User: The target is bL12c, a protein of the chloroplast's large ribosomal subunit. Where does this antibody Fv sit on it?

Target: MTEKISTLIDELKTLTLLEAAELVKAIEETFDVDASAGGGVMMMSGGTTTSEENASGEEKTEFDVSLDEVPKDKKISILKIVRSLTELGLKEAKEVVENTPKVIQEGLTKSAAEEAKKVLEEAGAVVTLK

Starting Fv: VH: EVQLVQSGPELKKPGASVKVSCKASGYTFTVYLMNWVRQAPGQGLEWMGWISANKGTPTYADDFKGRFVFSLDTSVSTAYLQISSLKAEDTAVYYCERSGFDSNWGQGTLVTVSS VL: DIQVTQSPSSLSASVGDRVTITCITSTDEDSLINWYQQKPGKVPKLLISGDDDLQPGVPSRFSGSGSGTDFTLTISSLQPEDVATYYCLQLGDNTLTFGQGTKVEIK

This is the structural model for those sequences.
Amino acid sequence: MTEKISTLIDELKTLTLLEAAELVKAIEETFDVDASAGGGVMMMSGGTTTSEENASGEEKTEFDVSLDEVPKDKKISILKIVRSLTELGLKEAKEVVENTPKVIQEGLTKSAAEEAKKVLEEAGAVVTLK
Amino acid sequence: EVQLVQSGPELKKPGASVKVSCKASGYTFTVYLMNWVRQAPGQGLEWMGWISANKGTPTYADDFKGRFVFSLDTSVSTAYLQISSLKAEDTAVYYCERSGFDSNWGQGTLVTVSS
Amino acid sequence: DIQVTQSPSSLSASVGDRVTITCITSTDEDSLINWYQQKPGKVPKLLISGDDDLQPGVPSRFSGSGSGTDFTLTISSLQPEDVATYYCLQLGDNTLTFGQGTKVEIK
Repeated sequence: MTEKISTLIDELKTLTLLEAAELVKAIEETFDVDASAGGGVMMMSGGTTTSEENASGEEKTEFDVSLDEVPKDKKISILKIVRSLTELGLKEAKEVVENTPKVIQEGLTKSAAEEAKKVLEEAGAVVTLK
Repeated sequence: EVQLVQSGPELKKPGASVKVSCKASGYTFTVYLMNWVRQAPGQGLEWMGWISANKGTPTYADDFKGRFVFSLDTSVSTAYLQISSLKAEDTAVYYCERSGFDSNWGQGTLVTVSS
Repeated sequence: DIQVTQSPSSLSASVGDRVTITCITSTDEDSLINWYQQKPGKVPKLLISGDDDLQPGVPSRFSGSGSGTDFTLTISSLQPEDVATYYCLQLGDNTLTFGQGTKVEIK
């Protein structure tokens, strides 16, 4: 934490409730952010409440992890994760990260696939389980 | 929290075999590669190789192709290192290590080979 | 065979000194380098991963730099708790290779 950040925190601690409200408003205007959009319960529409057709209990037991998108500024970070999850060499891992979409792991259990997806997404990747 | 707990120290005679275990917890075992690293007394670290926990396929560094065998038992989230035909120069601490964004090491297993 | 030459093999410095440790790889290709700290009697600890990423909880006096075949770990102001052996690890194409280690002591 830099000296600037520490100083800002100290200043924020001194604000009255009114001043804090004004700061929030100014931040919204400065960044053109509308906090009044509010958090209602967001529901997916499109007939999901009555869809019974595919609830037959067809459950996958094996999943593939597909690396679908890698942001340009996150390539190195995602490369390191790919190297920890796979047997790919450095050159192969670079090629995968640069030529998405690519399946990088196959035949994982649901829990393993979800963890692989989670760690790749935390690094900034877009990941699909297939 | 991620933990790698290794089996206890071993005292062996030349020519014997040893099997070191590394039990993983705190993460999904089959997601990550598992590395094995050796450190002889007073010496530096040596990468021995890795094993793919999802495929069960090992990769060995050149100096460790032969008497060293990596294996897994995914039902108990455990990796194994087996060393056959033990030699005095195999005396070392053996570590398992899970790499990734972070790095987690087992506590090490001292294998002593003495006549 | 990939070789990693780490220098110096040992050094002794005063508290507050700037310390640099170098790691030179034998490959012509760009590499990623991890840096590890091993205190006496302890397991190794990752300090810096590949692209100079300082691990959480590692003091900011540690930094990594370099590219190609030449890489450096820097301790900007040596502290007593930094007494340890430091290792670089080259993340090669199909192999990983540790440097020989650098033992850091306080004068």

Advisor: It covers the target helix running through K80, R83 and S84, the T86–G89 loop, and nearby helices bearing K91 and E115. The structures are computed, and every change in binding is a prediction rather than a measurement. Numbering is sequential along each chain; binder residues are marked VH or VL, and unmarked residues are the target's.

User: What happens with VH S52→R?

Advisor: Predicted binding is much weaker than for the starting design. The serine rests against E87, and although arginine could in principle pair with that acid, the variant has no reliable pose. There may be too little room, but there are no contacts to confirm it.

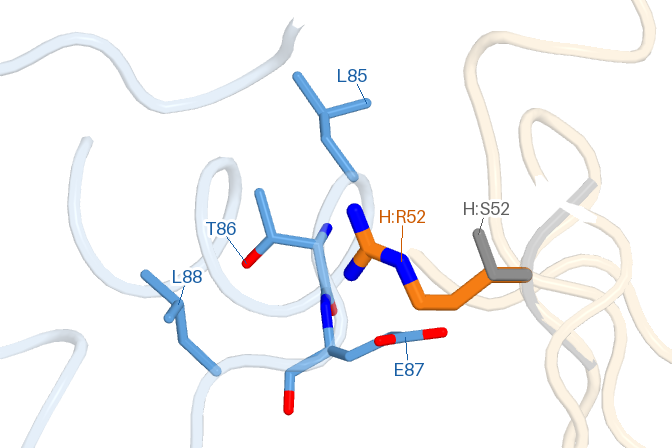
VH S52→R laid onto the earlier pose near target L85–L88, with the old side chain gray, the new one orange and target residues blue. Dashes in these pictures mark polar contacts in a single prediction; the text counts only contacts that most of the models share.

User: And VH L33→N?

Advisor: This gives stronger predicted binding and becomes the best design so far. Leucine lies against T86 and makes a main-chain hydrogen bond with S84. Asparagine keeps that bond and adds hydrogen bonds to the backbone of R83, S84 and T86. A helix end exposes carbonyl groups, which probably suit a small amide better than a hydrocarbon.

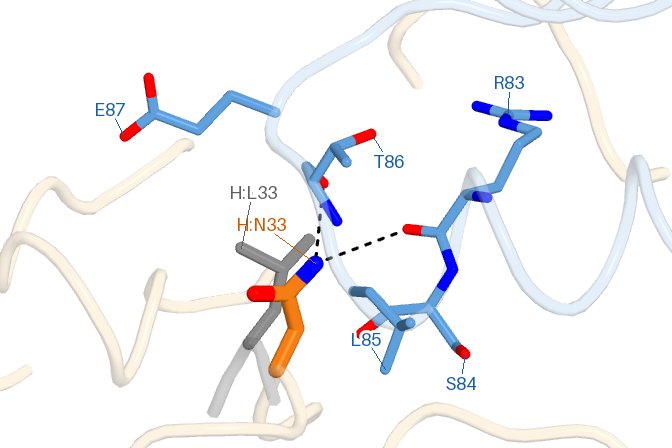
VH L33→N beside target R83–E87.

User: With that kept, what about VL L32→Q?

Advisor: Binding is predicted to be weaker. Leucine grazes I76, L79, K80 and L90; glutamine grazes the first three and misses L90. A polar amide is likely a poorer match for this largely hydrophobic patch.

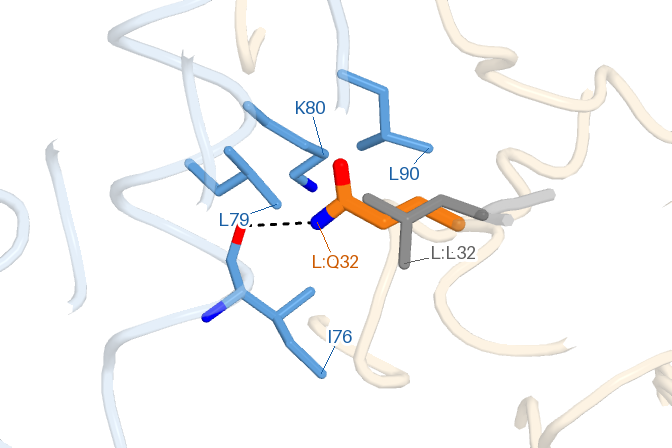
VL L32→Q near target I76, L79, K80 and L90.

User: How does VH K55→S fare?

Advisor: It weakens predicted binding. The lysine's salt bridge with E87 gives way to a serine hydrogen bond, and VH W50 stops leaning on E87. That suggests the acid benefits from a positive partner here.

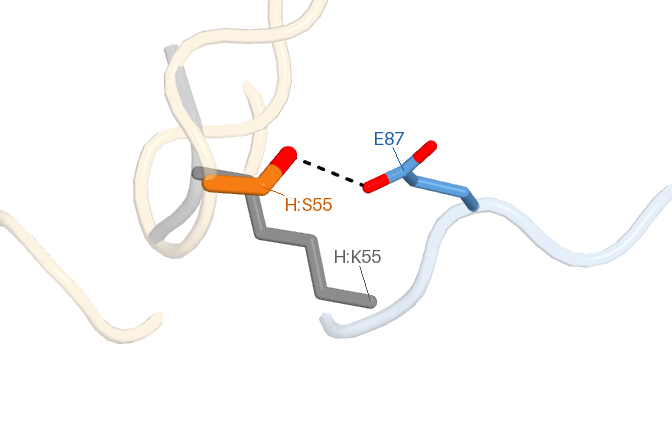
VH K55→S beside target E87.

User: What does VH N54→R do?

Advisor: The prediction is weaker binding. Both side chains lie against L108, and arginine adds a hydrogen bond to the E106 backbone, so the contacts don't explain the loss. An extra bond need not mean a better design.

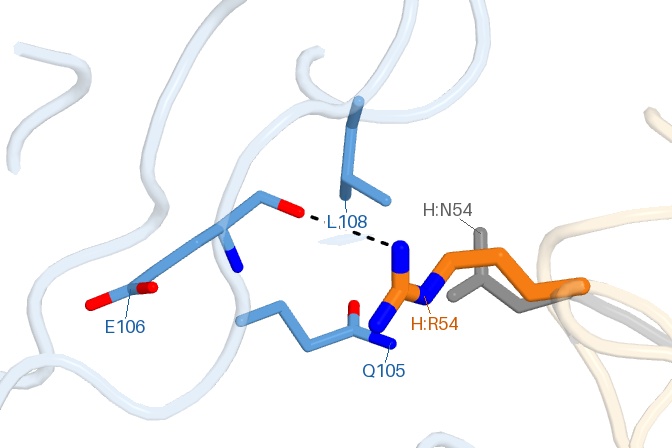
VH N54→R near target Q105, E106 and L108.

User: And VH F101→L?

Advisor: Predicted binding is stronger, making this the best design so far. Phenylalanine touches I81 and V119, whereas leucine touches K80 and I81, and VH S52 loses a hydrogen bond to E87. Leucine may settle better against the helix, though this exchange gives no clear reason.

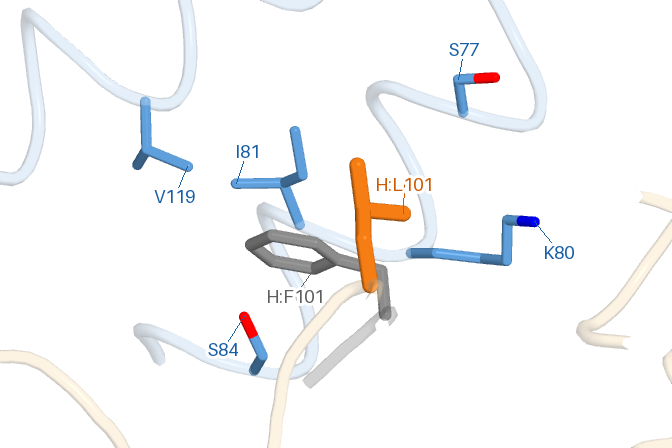
VH F101→L among target S77, K80, I81, S84 and V119.

User: Building on that, what about VH T28→R?

Advisor: Much weaker binding is predicted. Threonine sits against A112 and hydrogen-bonds to E115 through both side chain and backbone. Arginine lies against S111 and E115 without forming a salt bridge, while VH Y32 takes up hydrogen bonding to E115. Contacts with I76, K80 and S84 shift elsewhere, so a long, charged side chain may unsettle the fit.

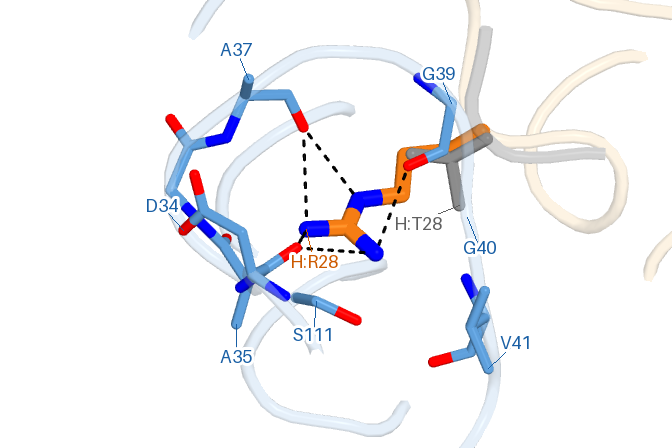
VH T28→R with target D34–A37, G39–V41 and S111.

User: What comes of VH Y27→R + VL L91→F?

Advisor: Together they make predicted binding much weaker. VH Y27 skims E115, but arginine there has no lasting target contact, and neighbouring VH T28 loses its hold on A112 and E115. At VL 91, phenylalanine only brushes R83 and L90, as leucine does. The VH loop may be disturbed, but neither substitution can be blamed separately.

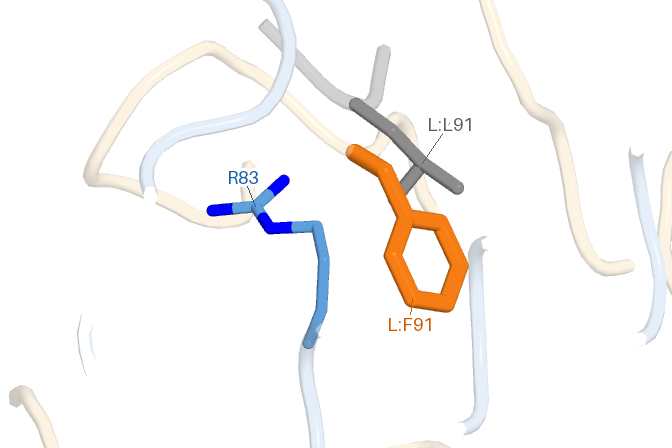
VL L91→F beside target R83.

User: How about VL D30→Q + VL D93→N?

Advisor: Predicted binding comes out weaker. At VL 30, faint contact with L90 and K94 becomes a hydrogen bond to K94. At VL 93, asparagine keeps the aspartate's hydrogen bonds with R83, L90 and K91. Removing two negative charges near these basic residues could be the cost, though their shares are unknown.

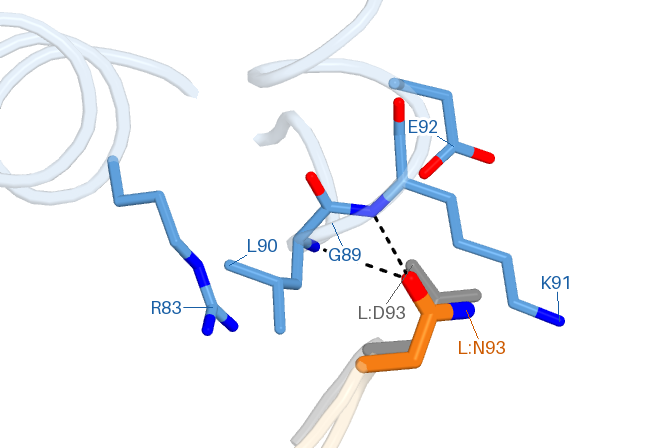
VL D93→N near target R83 and G89–E92.

User: And VH V31→N + VL D93→N?

Advisor: This design is far weaker in predicted binding, and no trustworthy pose emerges. Beforehand, VH V31 nestles against A112 and E115, and VL D93 bonds to the L90–K91 backbone. Since the previous design holds its pose with VL N93, suspicion falls on losing the hydrophobic valine, but that substitution is not isolated.

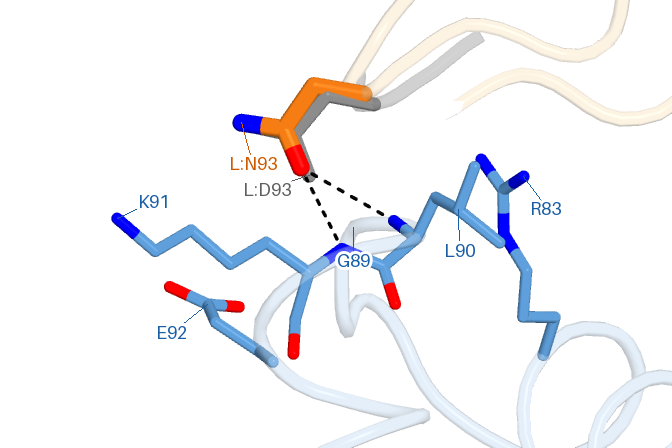
VL D93→N with target R83 and G89–E92.

User: What happens with VH N33→R + VL L91→G?

Advisor: The pair leaves predicted binding much weaker. Arginine retains most of the asparagine's backbone bonds but brings a positive charge close to R83. Glycine replaces leucine's light contacts with a main-chain hydrogen bond to R83, and VL D93 loses one bond to L90. Charge repulsion is a plausible cause, as is the space left by removing a side chain.

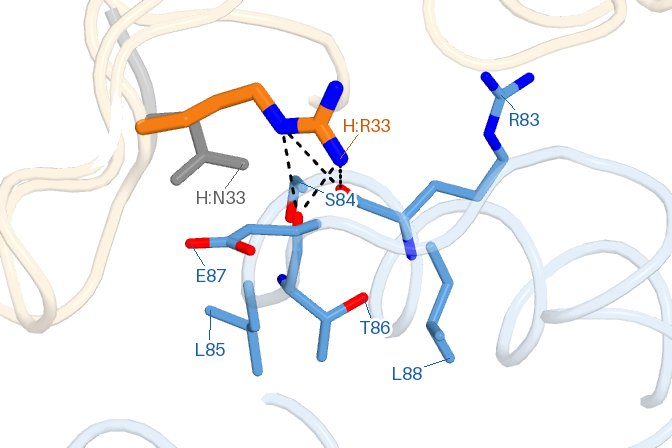
VH N33→R beside target R83–L88.

User: What about VH T28→I + VL L91→E?

Advisor: Binding is predicted to be stronger, and this is now the best design so far. Where leucine hardly meets the target, glutamate forms salt bridges with K80 and R83, although VL D53 loses its own bridge to K80. Isoleucine gives up threonine's hydrogen bonds and rests on S111 and E115, with VH Y32 bonding to E115 instead. Those threonine bonds therefore seem dispensable. The charge pairing is an appealing explanation, but the gain belongs to both substitutions together.

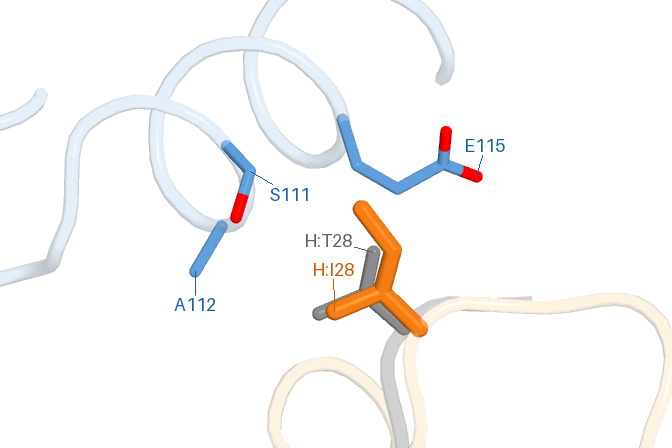
VH T28→I near target S111, A112 and E115, with the old binder laid onto the new pose.

User: From there, what does VH L101→Y do?

Advisor: Predicted binding is about the same, so leucine stays. In this design's parent, leucine touches I81 and V119; tyrosine covers S77, K80 and I81, while VL S49 loses contact with K80. Evidently a ring can fit here, and I81 is the common partner of every side chain tried.

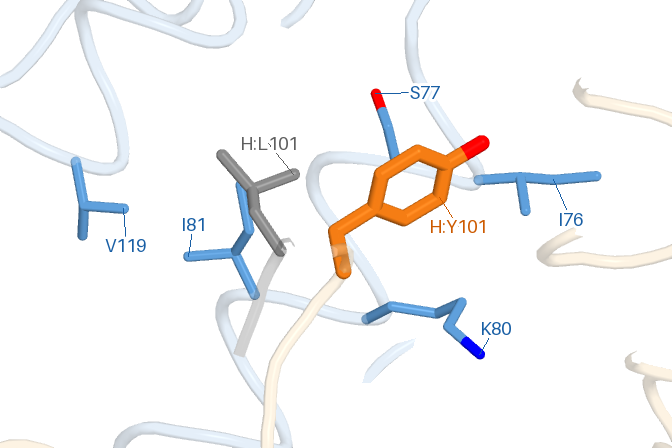
VH L101→Y among target I76, S77, K80, I81 and V119.

User: And VH S99→A + VL D53→I + VL N94→Y?

Advisor: These strengthen predicted binding and are carried forward. VH A99 sits against S84 just as serine does. VL I53 trades a hydrogen bond to S77 for packing against I76 and S77. VL N94 only skirts R83 and G89, whereas tyrosine lies on G89 and hydrogen-bonds to E92. Fuller coverage of the site's edges may help, though no single substitution can take the credit.

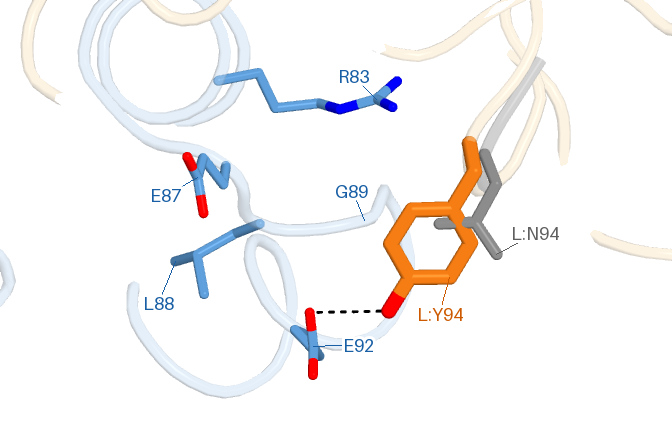
VL N94→Y near target R83, E87–G89 and E92.

User: Which design is best overall?

Advisor: That one, with predicted binding much stronger than at the start. It carries VH T28→I + L33→N + S99→A + F101→L and VL D53→I + L91→E + N94→Y.

Final Fv: VH: EVQLVQSGPELKKPGASVKVSCKASGYIFTVYNMNWVRQAPGQGLEWMGWISANKGTPTYADDFKGRFVFSLDTSVSTAYLQISSLKAEDTAVYYCERAGLDSNWGQGTLVTVSS VL: DIQVTQSPSSLSASVGDRVTITCITSTDEDSLINWYQQKPGKVPKLLISGDDILQPGVPSRFSGSGSGTDFTLTISSLQPEDVATYYCLQEGDYTLTFGQGTKVEIK

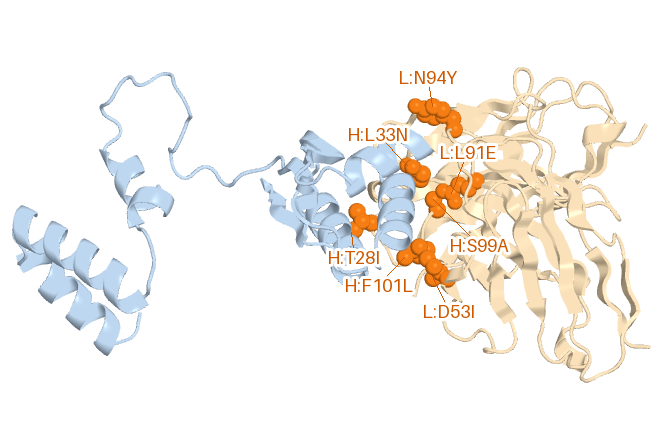
The whole final complex, with the target pale blue, the binder pale orange and side chains that differ from the start as orange spheres.

User: So what does this target want from a binder?

Advisor: The predictions favor a small amide at VH 33 for the backbone around S84, and acids at VL 29, 30, 91 and 93 facing K80, R83, K91 and K94. Around E87, they favor serine at VH 52 and lysine at VH 55. Hydrophobic side chains suit VL 32 and VH 101, near L90 and I81.

With less certainty, since the evidence comes from combined substitutions, they favor isoleucine at VH 28 and VL 53, valine at VH 31, alanine at VH 99 and tyrosine at VL 94. They argue against glutamine at VL 32, stripping the VL acids near K91 and K94, and adding arginine: every design that introduces one, at VH 27, 28, 33, 52 or 54, has weaker predicted binding.